Scientist: Our target is a bacterial domain related to the C-terminal part of Aha1, a protein known for stimulating the Hsp90 ATPase. The binder is a nanobody, and both chains are numbered sequentially.
Target sequence: MAKKLLTYEIDINASPEKVWHTMLDKETYEQWTAVFSAGSTYEGSWEEGAEIHFFDPDKSGMKAEIAENRLHEYISIKHLSMLQNGESVTGDEEWFPSYENYTFTKENDGTHLLVELEIPEEWAEMFDDMWPKGLQKVKELAES
Starting nanobody: EVQLVESGGGLVQAGGSLRLSCVASGINVGNETFAWYRQPPGNERDWVATIYQDKTFYADSVKGRFTVSRDNAKNTLYLQMNSLEPEDTATYYCWDMFLMIWGQGTLVTVSS
What does the site look like?

Colleague: Its core is a helix carrying E122, W123, M126, F127, D129, M130 and K133. Beside it lie V35 and F36, the strand residues M62 and M82, and loops that include D56, D58, S60, G61 and D92. So the target offers greasy methionines and aromatics, many acids and a lone lysine, K133, at the helix's end. Every structure and binding effect we discuss is computed, not measured. The starting nanobody isn't placed reliably on the target, so its contacts can't be read with any trust. It is our first baseline.

Scientist: Take M100->Q first, in CDR3. What does M100 do beforehand?

Colleague: Its contacts are unknown, because the baseline's placement is unreliable. The edit swaps a flexible, greasy side chain for a polar one of similar length. It is computed to be unfavorable, so M100 stays. Q100 isn't reliably placed either. Perhaps the loop loses useful nonpolar surface, but no contact confirms that.

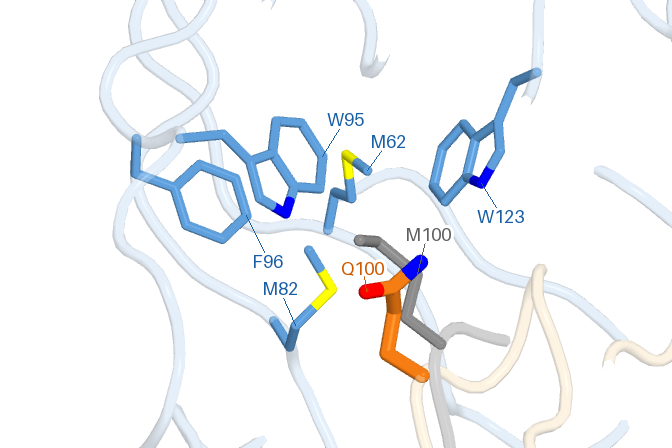
Close-up of M100->Q, with the old side chain in gray, the new one in orange and the target's M62, M82, W95, F96 and W123 in blue. Each close-up shows one of several predicted models, with close polar atoms joined by dashes; the text counts only contacts that most of the models share.

Scientist: Now F57->S, in CDR2. That removes a whole aromatic ring.

Colleague: F57 has no dependable contacts to lose in this baseline. The edit is computed to be neutral, neither favorable nor unfavorable to any clear degree, and F57 is kept. In the model S57 just grazes the target's E125. A small hydroxyl side chain can reach little there, which may be why nothing much changes.

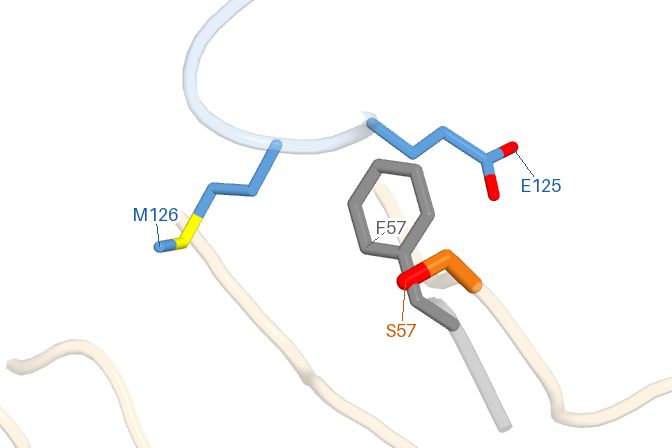
Close-up of F57->S with the target's E125 and M126.

Scientist: The next variant is Y52->R + F98->L + I101->D. It puts a positive charge in CDR2, and a smaller side chain and a negative charge in CDR3.

Colleague: Again, none of the three old residues has a trustworthy contact. The variant is computed to be unfavorable, and the baseline stands. The new residues are no better placed, so the contacts explain nothing. One possibility is that trading two aromatics and an isoleucine for charge and a smaller side chain costs nonpolar surface, but the three edits can't be separated.

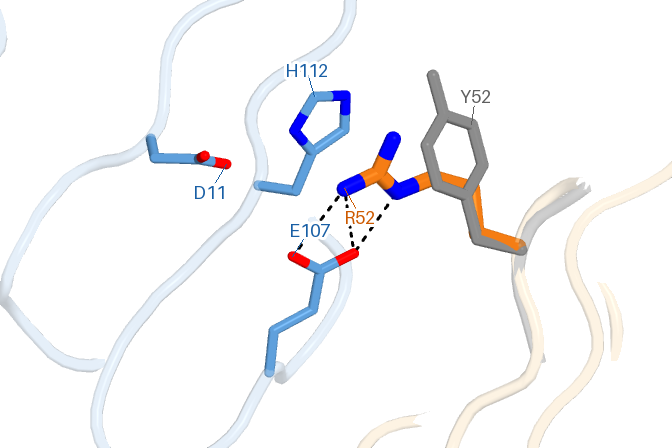
Close-up of Y52->R with the target's D11, E107 and H112, the old binder being laid onto the new pose.

Scientist: What about adding aromatics instead, with Q53->Y + L99->Y?

Colleague: Q53 sits in CDR2 and L99 in CDR3, both without reliable contacts so far. Together the edits are computed to be unfavorable, so neither is carried forward. Y53 and Y99 can't be placed with confidence, and the model gives no specific reason. It does caution against assuming that any extra tyrosine will help.

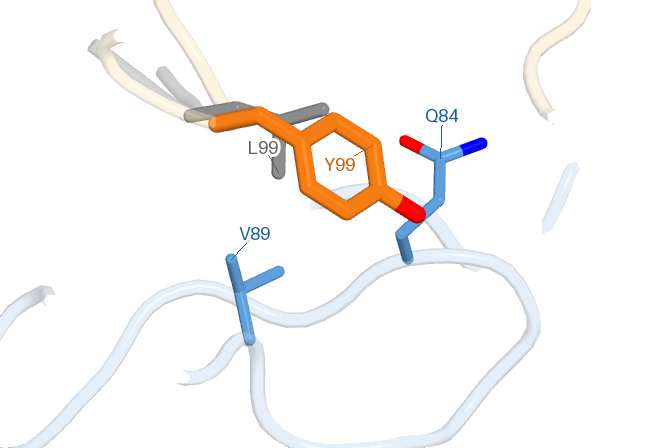
Close-up of L99->Y with the target's Q84 and V89, the old binder being laid onto the new pose.

Scientist: Then Y52->L + M97->I + L99->A, which keeps everything nonpolar but changes shape and size.

Colleague: The old side chains still have no dependable partners. This variant, too, is computed to be unfavorable, and the baseline is unchanged. The new residues remain poorly placed. Losing the tyrosine's ring and trimming L99 may both matter, but nothing here tells them apart.

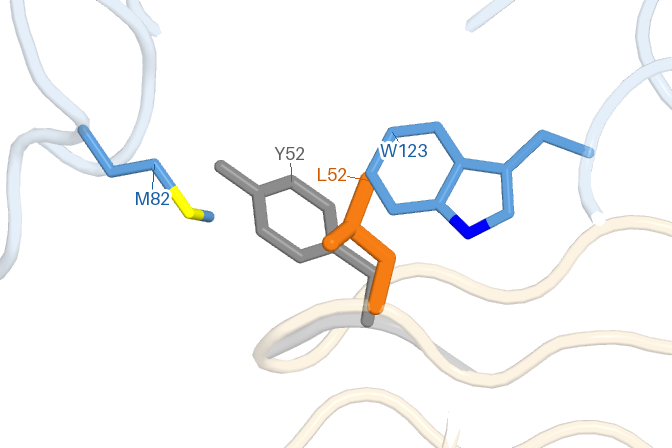
Close-up of Y52->L with the target's M82 and W123, the old binder being laid onto the new pose.

Scientist: Next is F57->Y + F98->W. One edit adds a hydroxyl in CDR2, the other a larger aromatic in CDR3.

Colleague: Neither phenylalanine has a readable contact beforehand. The pair is computed to be favorable, and both edits enter the baseline. Y57 now lies against the target's E125, M126 and D129 and hydrogen-bonds to D129, while W98 rests on K59. Tyrosine plausibly suits this spot because its ring can cover M126 while its hydroxyl meets an acid. The edits came together, though, so the gain can't be assigned to either.

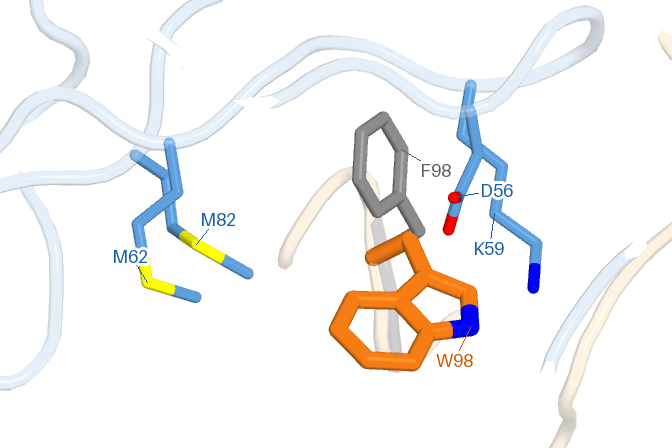
Close-up of F98->W with the target's D56, K59, M62 and M82, the old binder being laid onto the new pose.

Scientist: With contacts to read at last, consider T50->V + Y57->S + L99->I.

Colleague: In the baseline T50 only brushes M126, Y57 makes the contacts just described, and L99 sits against S60. The variant is computed to be unfavorable, so all three old residues stay. S57 keeps only a hydrogen bond to E125, V50 still brushes M126, and I99 still meets S60. The binder also shifts, with W98 reaching S37 and E32 leaving K59. The likeliest loss is Y57's broad contact, though the other edits may contribute.

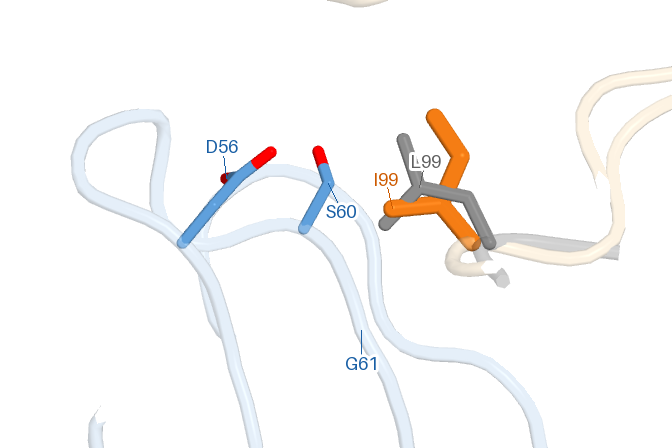
Close-up of L99->I with the target's D56, S60 and G61, the old binder being laid onto the new pose.

Scientist: T50->V returns with a new partner, K55->H. Where does K55 sit?

Colleague: In CDR2, near the target's K133, so two positive charges are close together. T50 still has only its slight touch on M126. You might expect relief from removing the lysine, yet the variant is computed to be unfavorable, and T50 and K55 remain. Neither V50 nor H55 is reliably placed, so the contacts don't say why.

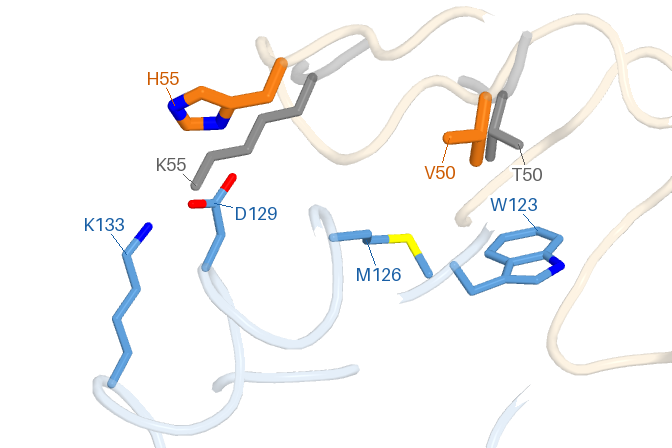
Close-up of K55->H and T50->V with the target's W123, M126, D129 and K133.

Scientist: Now E32->R + Y52->W + M100->A. That reverses a charge in CDR1, enlarges an aromatic in CDR2 and shrinks a side chain in CDR3.

Colleague: Beforehand, E32 lies against K59. Y52 covers M126 and M130, and its side chain hydrogen-bonds to the backbone of F36. M100 touches M82 and D92. The variant is computed to be strongly favorable, and all three edits join the baseline. R32 forms salt bridges with D56 and D58. W52 keeps Y52's contacts and adds D129, A100 keeps M82 but leaves D92, and W98 gains S37. A positive charge facing two acids is the plainest explanation, but W52 and A100 may share in the gain.

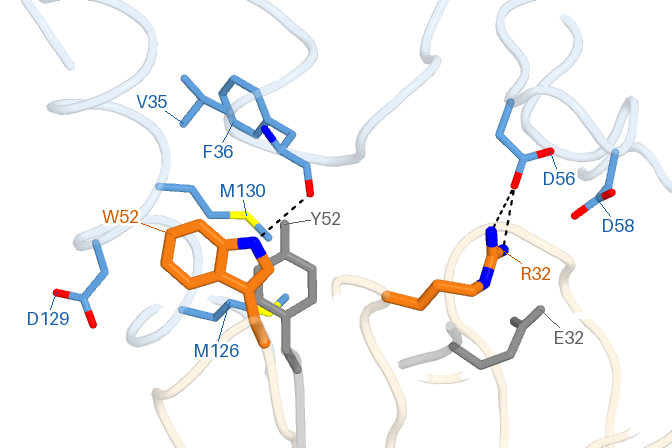
Close-up of Y52->W and E32->R with the target's V35, F36, D56, D58, M126, D129 and M130.

Scientist: K55->H comes back, this time as N31->D + K55->H + I101->H.

Colleague: In this baseline K55 makes a salt bridge with D129. N31, in CDR1, has no lasting contact, and I101, in CDR3, just brushes Q84. This variant is computed to be favorable, and its three edits are carried forward. H55 now hydrogen-bonds to K133, while D31 and H101 show no steady contact. Nearby, W98 trades S37 for M62, L99 trades S60 for Q84, and A100 reaches V89. Histidine may be easier to accommodate beside K133 than another lysine, but the credit belongs to the group. K55->H fared poorly in its earlier company, so its effect may depend on its surroundings.

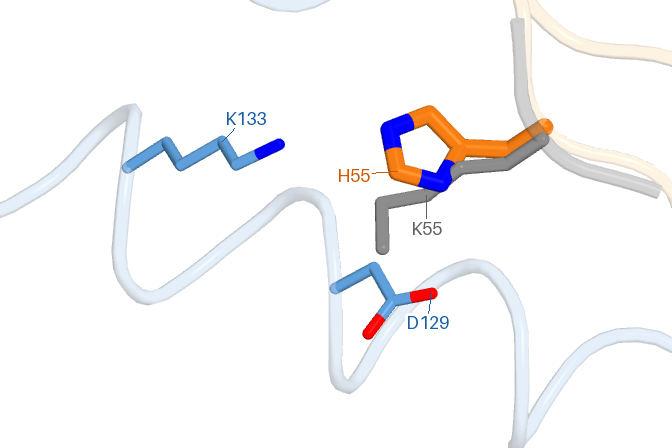
Close-up of K55->H with the target's D129 and K133.

Scientist: A single edit next: T33->P, in CDR1.

Colleague: T33 rests against M126. The edit is computed to be unfavorable, and T33 stays. P33 still touches M126, but L99 loses its contact with Q84. Proline is rigid and may suit this loop badly, although the contacts alone don't settle it.

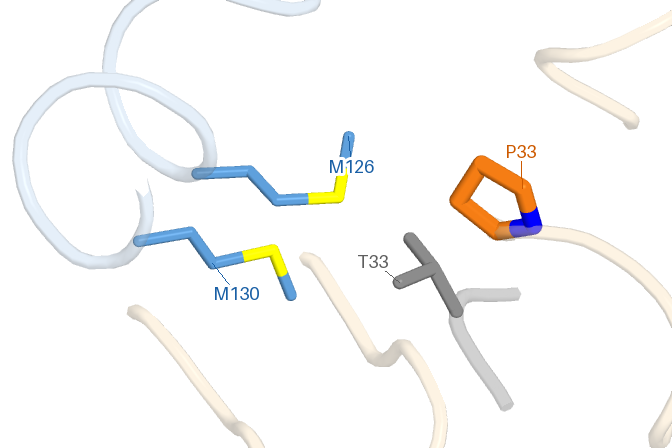
Close-up of T33->P with the target's M126 and M130.

Scientist: Then W52->Y + Y57->F, two modest-looking aromatic swaps in CDR2.

Colleague: W52 covers M126, D129 and M130 and hydrogen-bonds to F36's backbone. Y57 touches E125, M126 and D129, with its hydrogen bond to D129. The pair is computed to be strongly unfavorable, so both old residues stay. Y52 bonds to V35's backbone instead and no longer touches D129. F57 keeps its neighbors but loses the hydrogen bond, and W98 leaves G61. Phenylalanine has no hydroxyl to offer the acid, which probably hurts, but the smaller ring at 52 may matter as much.

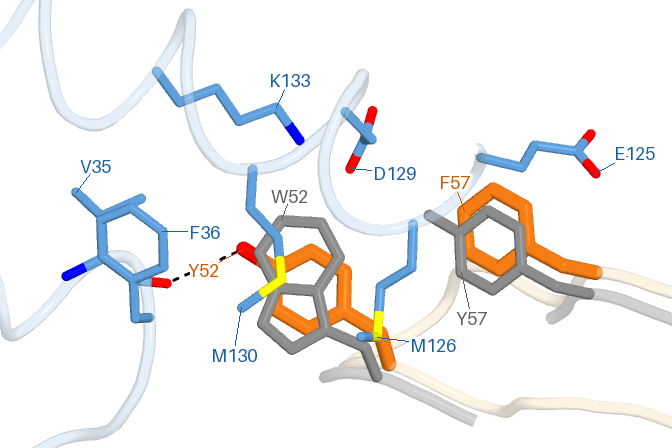
Close-up of W52->Y and Y57->F with the target's V35, F36, E125, M126, D129, M130 and K133.

Scientist: Back to position 33, with T33->V alone.

Colleague: The starting point is the same, T33 against M126. This edit is computed to be favorable, and V33 enters the baseline. V33 keeps the M126 contact, and L99 again lets go of Q84. Since both edits at this position lose that Q84 contact, it can't explain why they differ. A nonpolar side chain that is close to threonine in size probably suits M126 better. Because the edit was made alone, the predicted gain is its own.

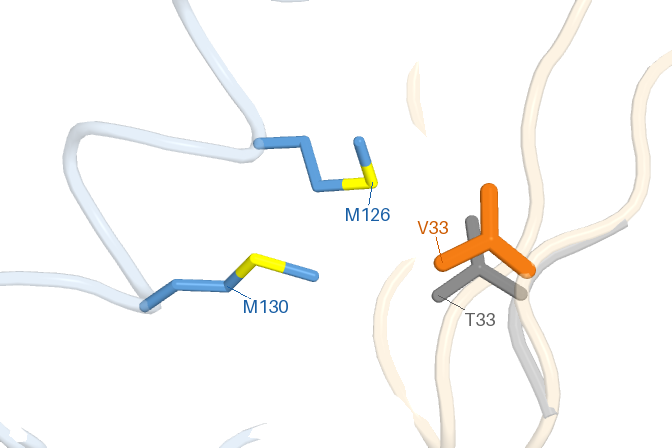
Close-up of T33->V with the target's M126 and M130.

Scientist: Now R32->P + T50->I + W52->M.

Colleague: R32 holds salt bridges with D56 and D58, T50 grazes M126, and W52 has its three helix contacts plus the bond to F36's backbone. The variant is computed to be strongly unfavorable, and the baseline is unchanged. None of the new residues can be placed reliably. P32 carries no charge for the two acids and M52 has no aromatic ring, so losing either could be costly.

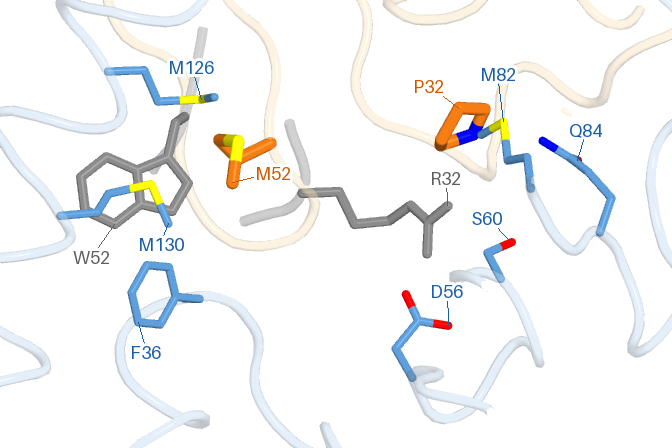
Close-up of W52->M and R32->P with the target's F36, D56, S60, M82, Q84, M126 and M130.

Scientist: Another test of 52: W52->Y + W98->D.

Colleague: W52's role is as before. W98 spreads over S60, G61, M62 and M82. The pair is computed to be strongly unfavorable, so both tryptophans stay. Y52 keeps F36's backbone, M126 and M130 but not D129. D98 keeps only S60 and sits near D56, which is also negative. The hydrogen bonds from Q53, H55 and H101 to the target disappear, while the binder's W95 gains contact with the target's own W95. An acid beside an acid, in place of a broad nonpolar surface, is a likely part of the problem.

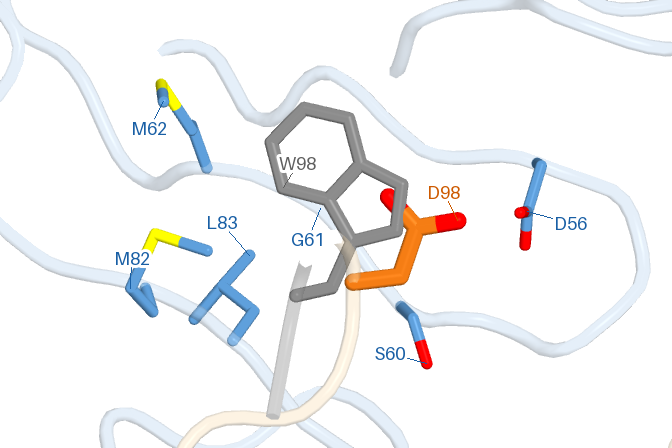
Close-up of W98->D with the target's D56, S60, G61, M62, M82 and L83.

Scientist: What about Q53->W + W95->V, which moves bulk from CDR3 to CDR2?

Colleague: Q53's side chain hydrogen-bonds to the backbone of V35, and the binder's W95 lies against W123. The exchange is computed to be strongly unfavorable, and both old residues remain. W53 rests on S60, while V95 just skims E122. The binder shifts, T50 gains M126, and contacts from V33 to M126, Y37 to E122 and W52 to M130 are lost. Valine offers W123 much less surface than tryptophan, which may be part of the cost.

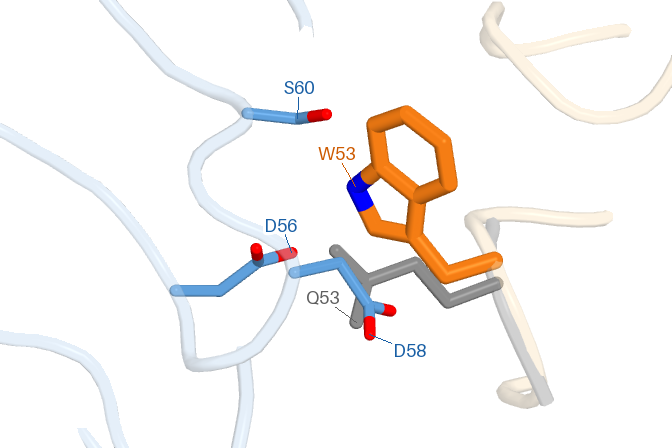
Close-up of Q53->W with the target's D56, D58 and S60, the old binder being laid onto the new pose.

Scientist: And D31->Y + Y57->W + A100->F, three larger aromatics?

Colleague: D31 lightly touches S37 and A38, Y57 has its usual contacts, and A100 sits against V89. The variant is computed to be strongly unfavorable, so none is adopted. Y31 meets P57, F100 meets M1 and D92, and W57 keeps the hydrogen bond to D129 while swapping E125 for M130. But the binder shifts: R32 loses its salt bridge with D58, and Y37 and W47 lose E122. The added bulk may force that shift, though which edit is responsible is unclear.

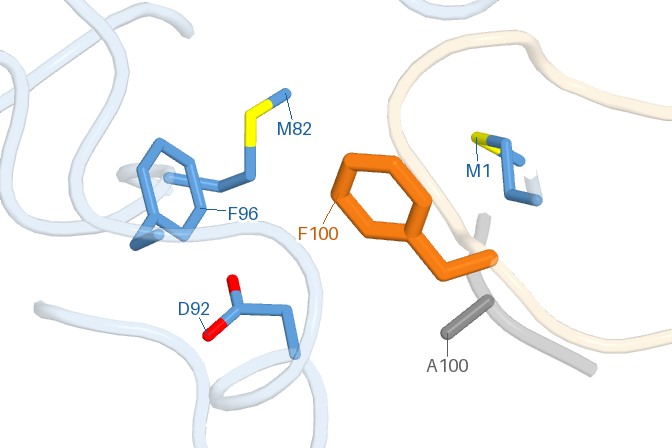
Close-up of A100->F with the target's M1, M82, D92 and F96, the old binder being laid onto the new pose.

Scientist: Then V33->T + H55->K, which restores two earlier residues.

Colleague: V33 rests on M126, and H55 hydrogen-bonds to K133. Restoring both is computed to be unfavorable, so V33 and H55 stay. T33 still meets M126, and K55 regains its salt bridge with D129. However, Q53 loses V35's backbone and W98 loses M62. The threonine probably accounts for some of the cost, since T33->V was favorable alone. The share due to K55 is unknown.

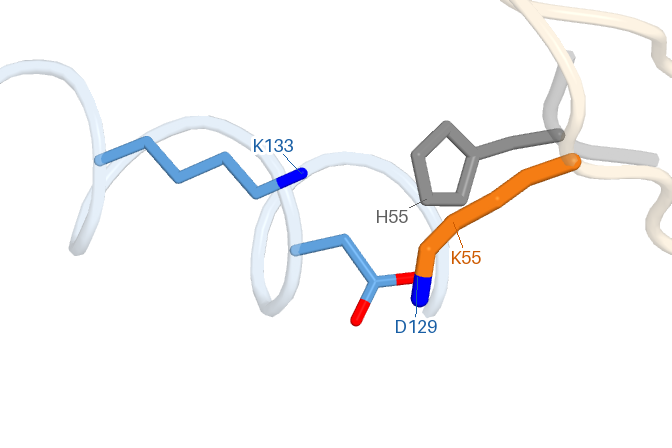
Close-up of H55->K with the target's D129 and K133.

Scientist: Which design stands as the overall best?

Colleague: The baseline that gained V33. Relative to the start it carries N31->D, E32->R, T33->V, Y52->W, K55->H, F57->Y, F98->W, M100->A and I101->H. Taken together, these are computed to be strongly favorable, and the model now places the binder with confidence.
Final nanobody: EVQLVESGGGLVQAGGSLRLSCVASGINVGDRVFAWYRQPPGNERDWVATIWQDHTYYADSVKGRFTVSRDNAKNTLYLQMNSLEPEDTATYYCWDMWLAHWGQGTLVTVSS

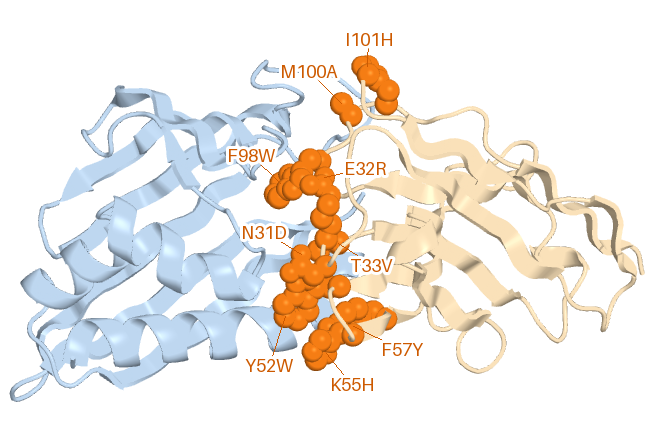
The whole final complex, with the target in pale blue, the binder in pale orange and the side chains that differ from the start as orange spheres.

Scientist: So what does this target want from a binder?

Colleague: The predictions favor aromatic side chains over the helix. W52 covers M126, D129 and M130, and every variant replacing it is unfavorable, though always alongside other edits. At 57 they favor tyrosine, which pairs a ring with a hydrogen bond to D129. Serine, phenylalanine and tryptophan all fare worse once Y57 is in place, again only in combinations. V33 is the clearest lesson: a small nonpolar residue against M126 beats both threonine and proline.

Scientist: And the loops?

Colleague: Near D56 and D58 the predictions favor a positive charge, as in R32, and an acid at 98 looks risky. W98 suits the S60, G61, M62 and M82 surface, and W95 suits W123. Q53 is worth keeping for its bond to V35's backbone, since both bulky aromatics tried there came in unfavorable variants. Position 100 seems to prefer something small, and H55 appears to suit K133, but both rest on grouped edits. What to avoid is extra bulk that may shift the binder, and any swap that gives up the partners of R32, W52 or Y57.